# Side-chain swaps in a minibinder against a bacterial plasmid stabilization protein

The target is a bacterial plasmid stabilization protein: MITLLAKAERDLRRIGPGPQRGRILAGLRDLDAGSDNLDTKALVGSAPWLRLRVGDYRVLYRDTDSAAGVVHVITRIVHRRELDRAVTTLPEG

The starting design was an 88-residue minibinder: GVSEEAKEIYLELFKSRFSRYLNAVADRGYRELAERAKRLYREFLRMGPGDWERFIEEVERFIAEVARVDSELAKARRFIELLRRLLA

A model of the two together, with the target as the first chain:
Amino acid sequence: MITLLAKAERDLRRIGPGPQRGRILAGLRDLDAGSDNLDTKALVGSAPWLRLRVGDYRVLYRDTDSAAGVVHVITRIVHRRELDRAVTTLPEG
Amino acid sequence: GVSEEAKEIYLELFKSRFSRYLNAVADRGYRELAERAKRLYREFLRMGPGDWERFIEEVERFIAEVARVDSELAKARRFIELLRRLLA
């Protein structure tokens, strides 16, 4: 399941409607479905944070377990040029 | 509340999960249950948000019926949480 945090919602608003947001939605659908063709990586030095690549964008998230299964908690959705800065603002833990 | 951007995403995720549920019911050979699930989905697409609470109750009863036939399909009720987030 997907949960968007407030910063991720603001990031989506900044991106605005258009083809890029449509691709991000498709990437989130695939993440929610557990697709095996996703471009995901752990963020080195920033455990437990992960990154999903969607074109020029990076979806920053972490996984948590719930009674309903795995929840992907989305904290940021940023352009690749902003990735390093965004990673420095991720919560520790 | 939930922002318009988040509402768009949660609604699309709900539709995606419901469609996967339909396919899972059909793929396991439950043809009549799959047809009933399709009718529920078409009903959802025609209704407005004011009807969603009643629809959630209807779908929960249907999923419980299917789960009594095949317990592997019981976890599907989890996608209803996406729609409940939109009611907040």

All structures and binding effects described here were predicted by computer, not measured in a laboratory.

## R78V

The binder received R78V, and the predicted outcome was better binding. In the binder's fourth helix, Arg78 had rested against the target's Ala68. Valine kept that contact and added the target's Met1, so a compact, nonpolar side chain may suit this spot. Elsewhere, binder Glu12 gained a salt bridge to target Arg29. This variant became the incumbent, the best design so far and the base for further swaps.

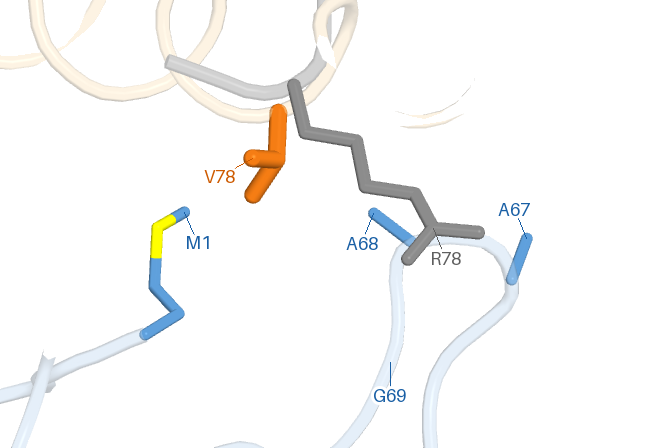
R78V near target Met1 and Ala68, with the old side chain in gray, the new one in orange and target residues in blue. Throughout, dashed lines are the polar contacts of just the one model drawn; a bond that most other predictions lack is treated as absent in the text.

## R17Y

With R17Y, predicted affinity dropped below the incumbent's. Arg17, in the binder's first helix, had formed a salt bridge with target Asp32. Tyrosine hydrogen-bonded to Asp32 and leaned on target Arg29, but the pose shifted and binder Ser3 lost a hydrogen bond to target Glu9. A neutral ring was apparently a poor substitute for the charge, and Arg17 stayed.

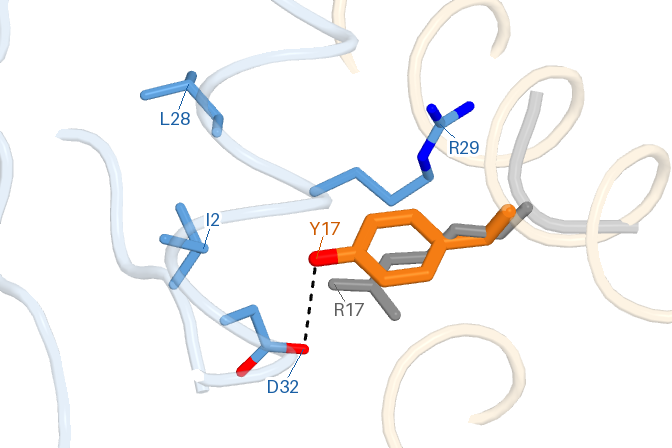
R17Y near target Arg29 and Asp32, with the old binder laid onto the new pose.

## E5G/R20E

E5G/R20E sharply weakened predicted binding and was discarded. Both positions lie in the binder's first helix, where Glu5 had paired with target Arg13 and Arg21, and Arg20 with target Asp32. The variant could not be placed reliably on the target. Losing salt bridges at both ends of the helix is a plausible cause, though the blame cannot be divided.

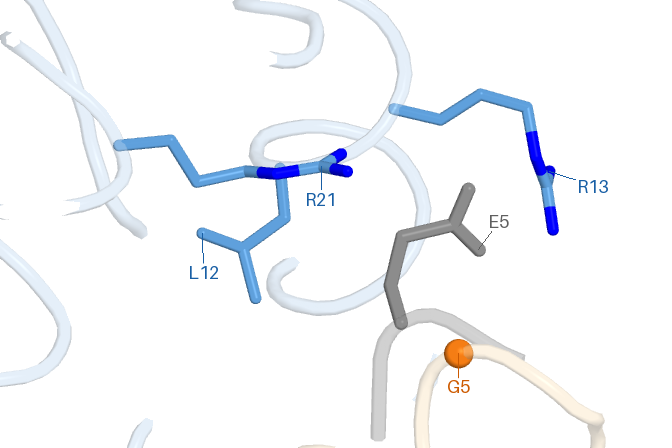
E5G near target Leu12, Arg13 and Arg21, with the variant laid onto the earlier design's pose.

## L13F

For the L13F variant, computed affinity fell steeply. Leu13, in the binder's first helix, had nestled among the target's Ile2, Arg29 and Asp32. With phenylalanine, no trustworthy pose emerged, perhaps because the rigid ring was too large for that space. Leucine stayed.

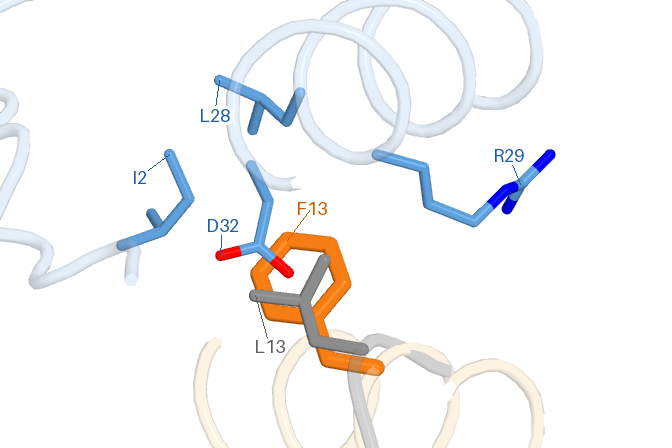
L13F among target Ile2, Leu28, Arg29 and Asp32.

## E12D

Binding-wise, the E12D variant was predicted to be about unchanged. Glu12, in the binder's first helix, had touched target Leu25 and paired with target Arg29. The shorter aspartate kept only the salt bridge, suggesting that the extra reach mattered little. The incumbent kept Glu12.

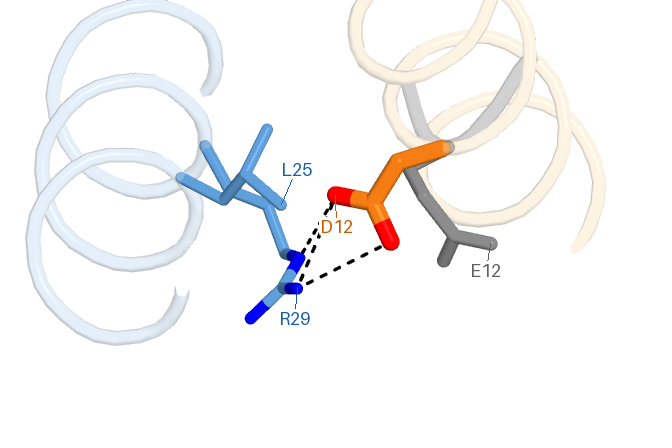
E12D beside target Leu25 and Arg29.

## R20E

The binder with R20E alone was expected to bind less avidly than the incumbent. Arg20 had formed a salt bridge with target Asp32 and lain against target Ala33, whereas glutamate merely grazed Ala33. The bridge from binder Glu12 to target Arg29 also disappeared. An acid cannot pair with Asp32, which probably explains the decline, and the swap was dropped.

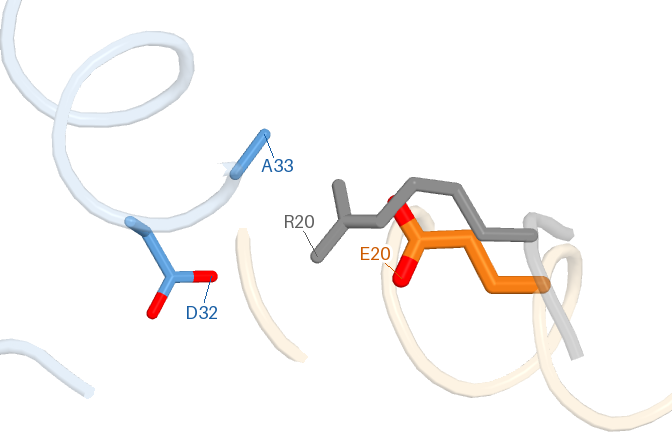
R20E beside target Asp32 and Ala33.

## L82F

The binder was given L82F, and predicted binding improved. Leu82, in its fourth helix, had reached only the target's Met1. Phenylalanine also met target Ile2 and Asp32, spanning from the target's first strand to one of its helices. That wider coverage seemingly outweighed binder Val78 losing touch with Met1, and the variant became the incumbent.

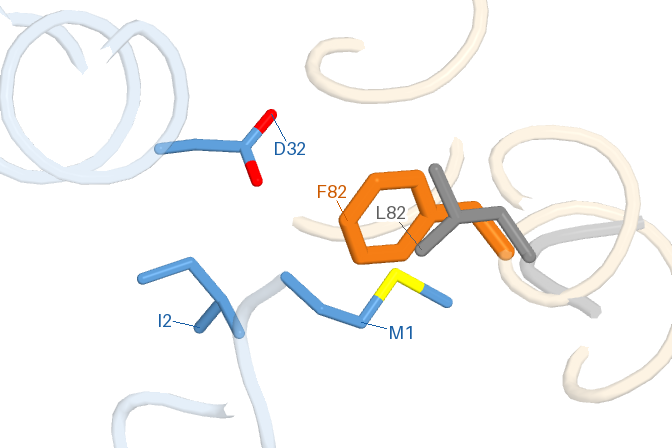
L82F against target Met1, Ile2 and Asp32.

## E5D/R17Q

Under E5D/R17Q, modelled affinity was far below the incumbent's. The binder's Glu5 had paired with target Arg13, and its Arg17 with target Asp32. Aspartate preserved one charge while glutamine removed the other, but no dependable pose was found to show which swap mattered. Neither was kept.

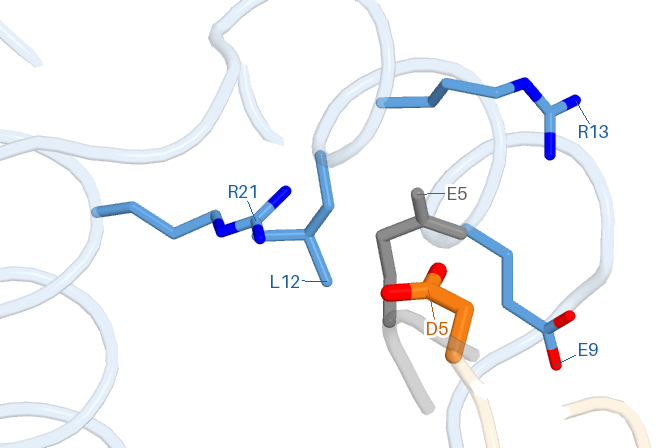
E5D near target Leu12, Arg13 and Arg21, with the variant laid onto the earlier design's pose.

## E5A

E5A weakened predicted binding. Binder Glu5 had lain along target Leu12 and Arg13, forming a salt bridge with the latter. Alanine only brushed those residues and target Arg21. A small, uncharged side chain probably offers this basic patch too little, and Glu5 stayed.

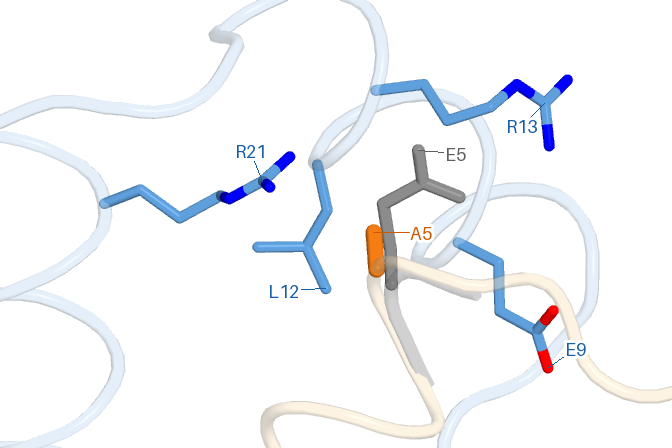
E5A facing target Leu12, Arg13 and Arg21.

## E12M

For the E12M variant, predicted affinity fell. In the incumbent, binder Glu12 touched only target Leu25. Methionine reached the target's Leu4, Leu25 and Leu28, but with the binder in a different pose. The greasy side chain may have favored a new fit at the expense of the rest of the interface. It was not adopted.

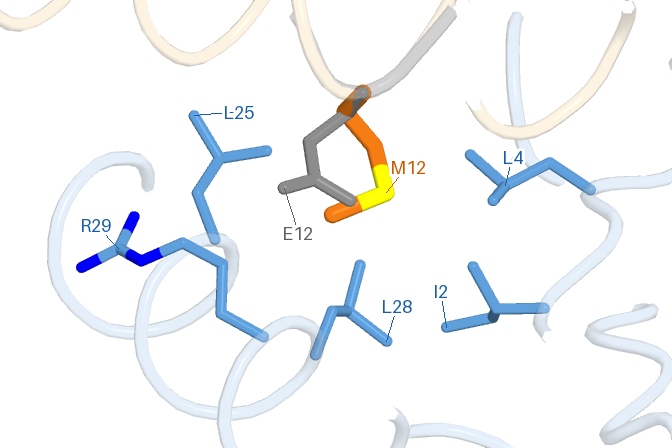
E12M near target Leu4, Leu25 and Leu28, with the old binder laid onto the new pose.

## D27N/F82Y

In binding terms, the D27N/F82Y variant was predicted to be improved, and it became the incumbent. Binder position 27, in the first helix, made no lasting target contact as either residue. Tyr82 kept the phenylalanine's contacts with target Met1, Ile2 and Asp32, and added hydrogen bonds to the Ile2 backbone and to Asp32. Binder Arg17 also gained a hydrogen bond to the Asp32 backbone. Tyrosine's hydroxyl offers a chemical explanation, but neither swap was tested alone.

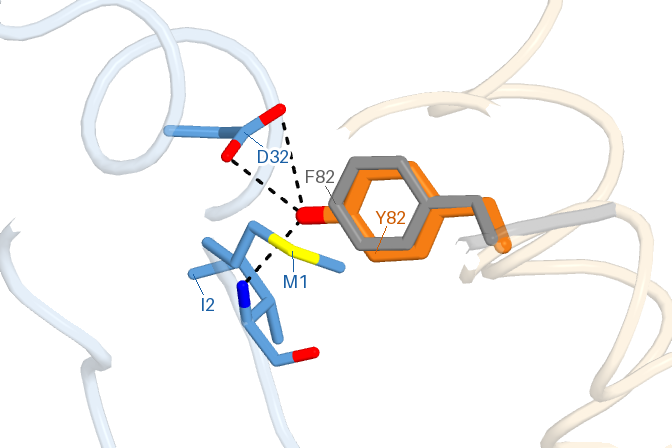
F82Y against target Met1, Ile2 and Asp32.

## R17E

The binder with R17E was expected to hold the target less tightly than the incumbent. Arg17 had engaged target Asp32 through both a salt bridge and a backbone hydrogen bond. Glutamate put a negative charge beside Asp32 instead, and binder Arg20 lost its own bridge to that residue. Repulsion probably compounded the missing bonds, and the swap was rejected.

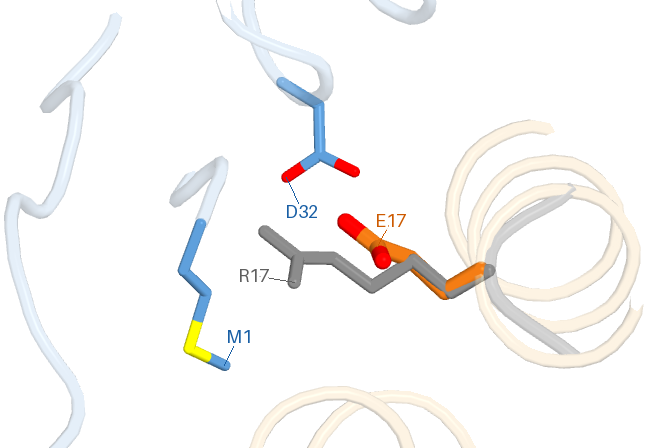
R17E near target Met1 and Asp32.

## E12M with Tyr82 in place

E12M was applied to the newer incumbent, and the predicted result was a large decline. Where binder Glu12 had touched target Leu25, methionine met Ile2, Leu4, Leu25 and Leu28, once more in a different pose. Extra hydrophobic contact did not appear to make up for the rearrangement, so Glu12 remained.

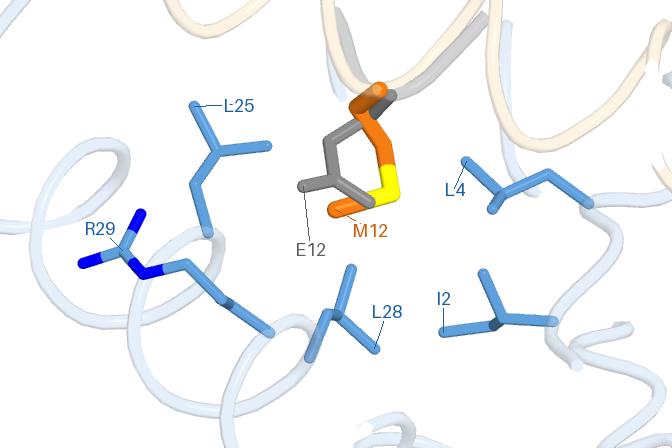
E12M near target Ile2, Leu4, Leu25 and Leu28, with the old binder laid onto the new pose.

## I9V

With I9V, predicted affinity stayed close to the incumbent's. Ile9, in the binder's first helix, had sat against the target's Leu4, Leu25 and Leu28, and valine reached all three despite being one carbon smaller. This leucine patch seems to accept either branched side chain. The incumbent kept Ile9.

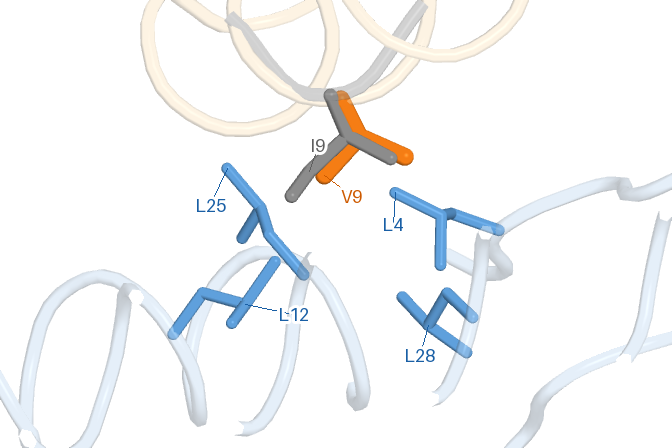
I9V against target Leu4, Leu12, Leu25 and Leu28.

## E5K/Y10F

E5K/Y10F greatly weakened predicted binding and was set aside. Binder Glu5 had rested on target Leu12 and Arg13. Tyr10, also in the first helix, had touched target Leu4 and hydrogen-bonded to its backbone. The variant had no reliable pose. Lysine might be repelled by the target's arginines, and phenylalanine lacks tyrosine's hydroxyl, so either could have contributed.

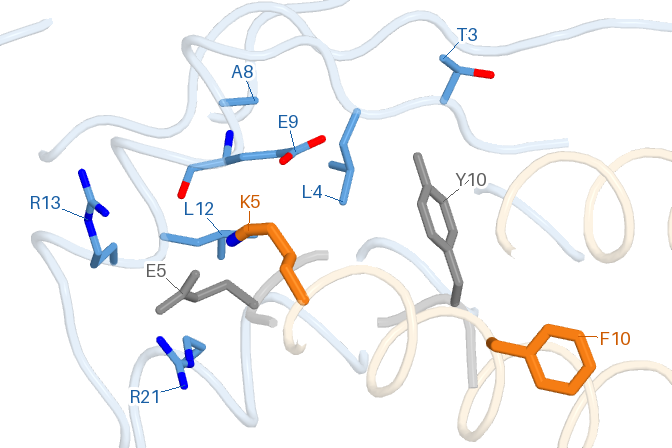
E5K/Y10F near target Leu4, Leu12, Arg13 and Arg21, with the variant laid onto the earlier design's pose.

## E5R/Y10F

For the E5R/Y10F variant, computed affinity dropped far below the incumbent's, and again no convincing pose appeared. Like the lysine version, it put a positive charge where Glu5 had met target Arg13 and removed the hydroxyl from binder position 10. Since both variants shared these features, their effects could not be separated. The incumbent stood.

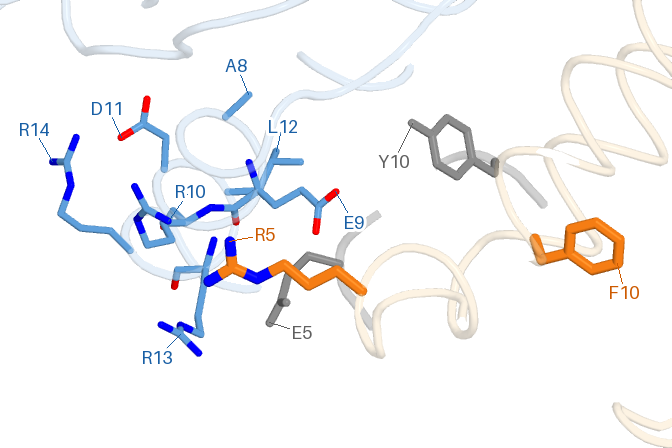
E5R/Y10F near target Glu9, Leu12 and Arg13, with the variant laid onto the earlier design's pose.

## E12D/R17S

Binding-wise, the E12D/R17S variant was predicted to be impaired, and it was dropped. Binder Asp12 kept the glutamate's contact with target Leu25 and added a salt bridge to target Arg29. Ser17 scarcely reached target Asp32, giving up both of the arginine's bonds. E12D alone had been roughly neutral in an earlier incumbent, making R17S the likelier cause.

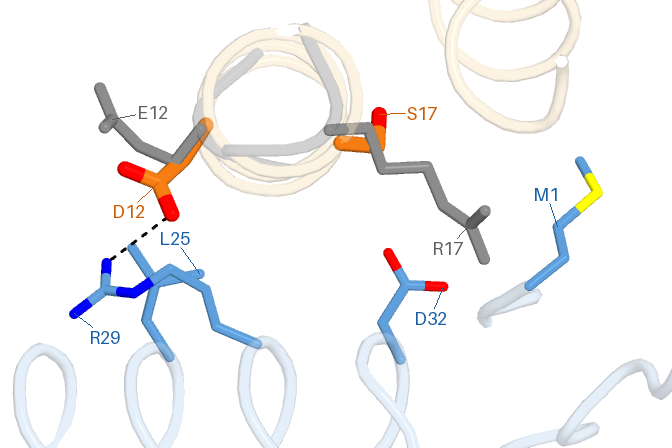
E12D/R17S near target Leu25, Arg29 and Asp32.

## E5D

The binder with E5D alone was expected to bind about as avidly as the incumbent. Glu5 had lain against target Leu12 and Arg13. Aspartate gave up Leu12 but formed salt bridges with target Arg13 and Arg21, while binder Ile9 lost target Leu28. These changes may have cancelled out, and Glu5 stayed. The result also points to R17Q as the more likely problem in E5D/R17Q, although the backgrounds differed.

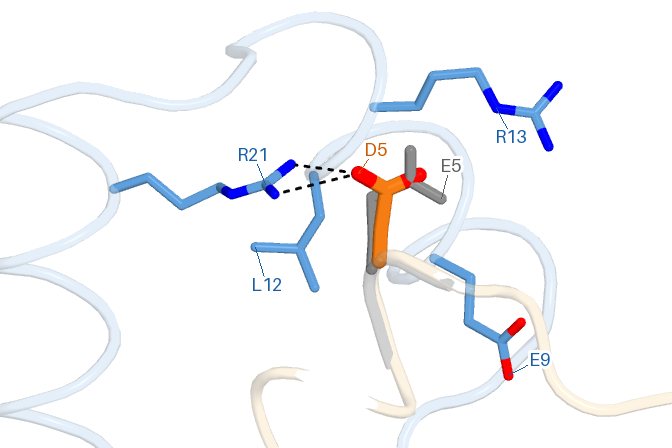
E5D facing target Leu12, Arg13 and Arg21.

## V25L/I80V

The binder received V25L/I80V, and predicted binding was essentially unchanged. These conservative swaps lay in its first and fourth helices, and neither position held a consistent target contact before or after. They were not carried forward.

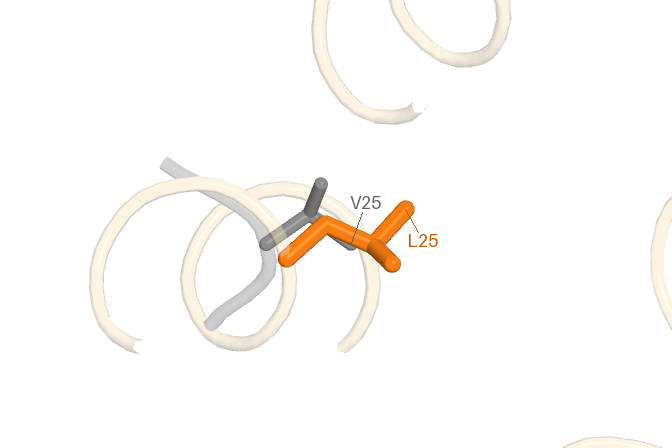
V25L, with no target residue close enough to be drawn.

## What this target wants from a binder

The best design overall carried D27N/R78V/L82Y. It was predicted to bind far better than the starting design, with a confidently modelled interface.

Its sequence was: GVSEEAKEIYLELFKSRFSRYLNAVANRGYRELAERAKRLYREFLRMGPGDWERFIEEVERFIAEVARVDSELAKARVFIEYLRRLLA

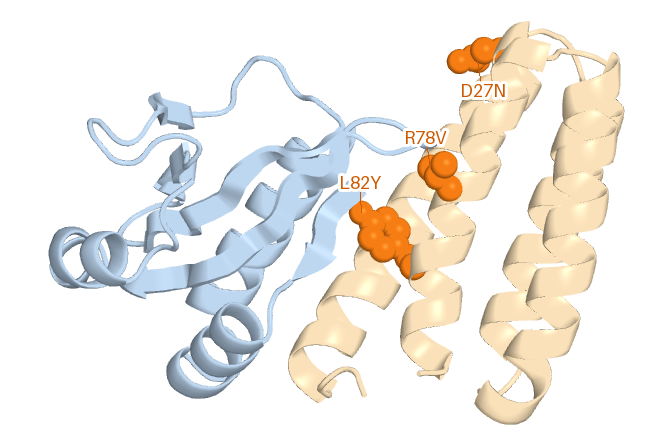
The whole final complex, with the target in pale blue, the binder in pale orange and side chains that differ from the start as orange spheres.

The predictions favor a binder that meets the target's first strand with a small nonpolar residue at position 78 and an aromatic at 82. The best design used Tyr82, which hydrogen-bonded to both the target's Ile2 backbone and Asp32. They also favor arginines at binder positions 17 and 20 to pair with Asp32. Every variant that replaced either one fared worse.

Further along the binder's first helix, the predictions favor an acid at position 5, facing target Arg13 and Arg21, and accept either acid at 12. They allow isoleucine or valine at 9 against the target's leucine patch, and prefer leucine at 13. Tyr10, bonded to the target's Leu4 backbone, is prudent to keep, although it was never changed alone.

They disfavor acids beside target Asp32, alanine at binder position 5, phenylalanine at 13 and methionine at 12, which added contacts but changed the pose. Glycine or a positive charge at 5 is also suspect, though each was seen only alongside another swap.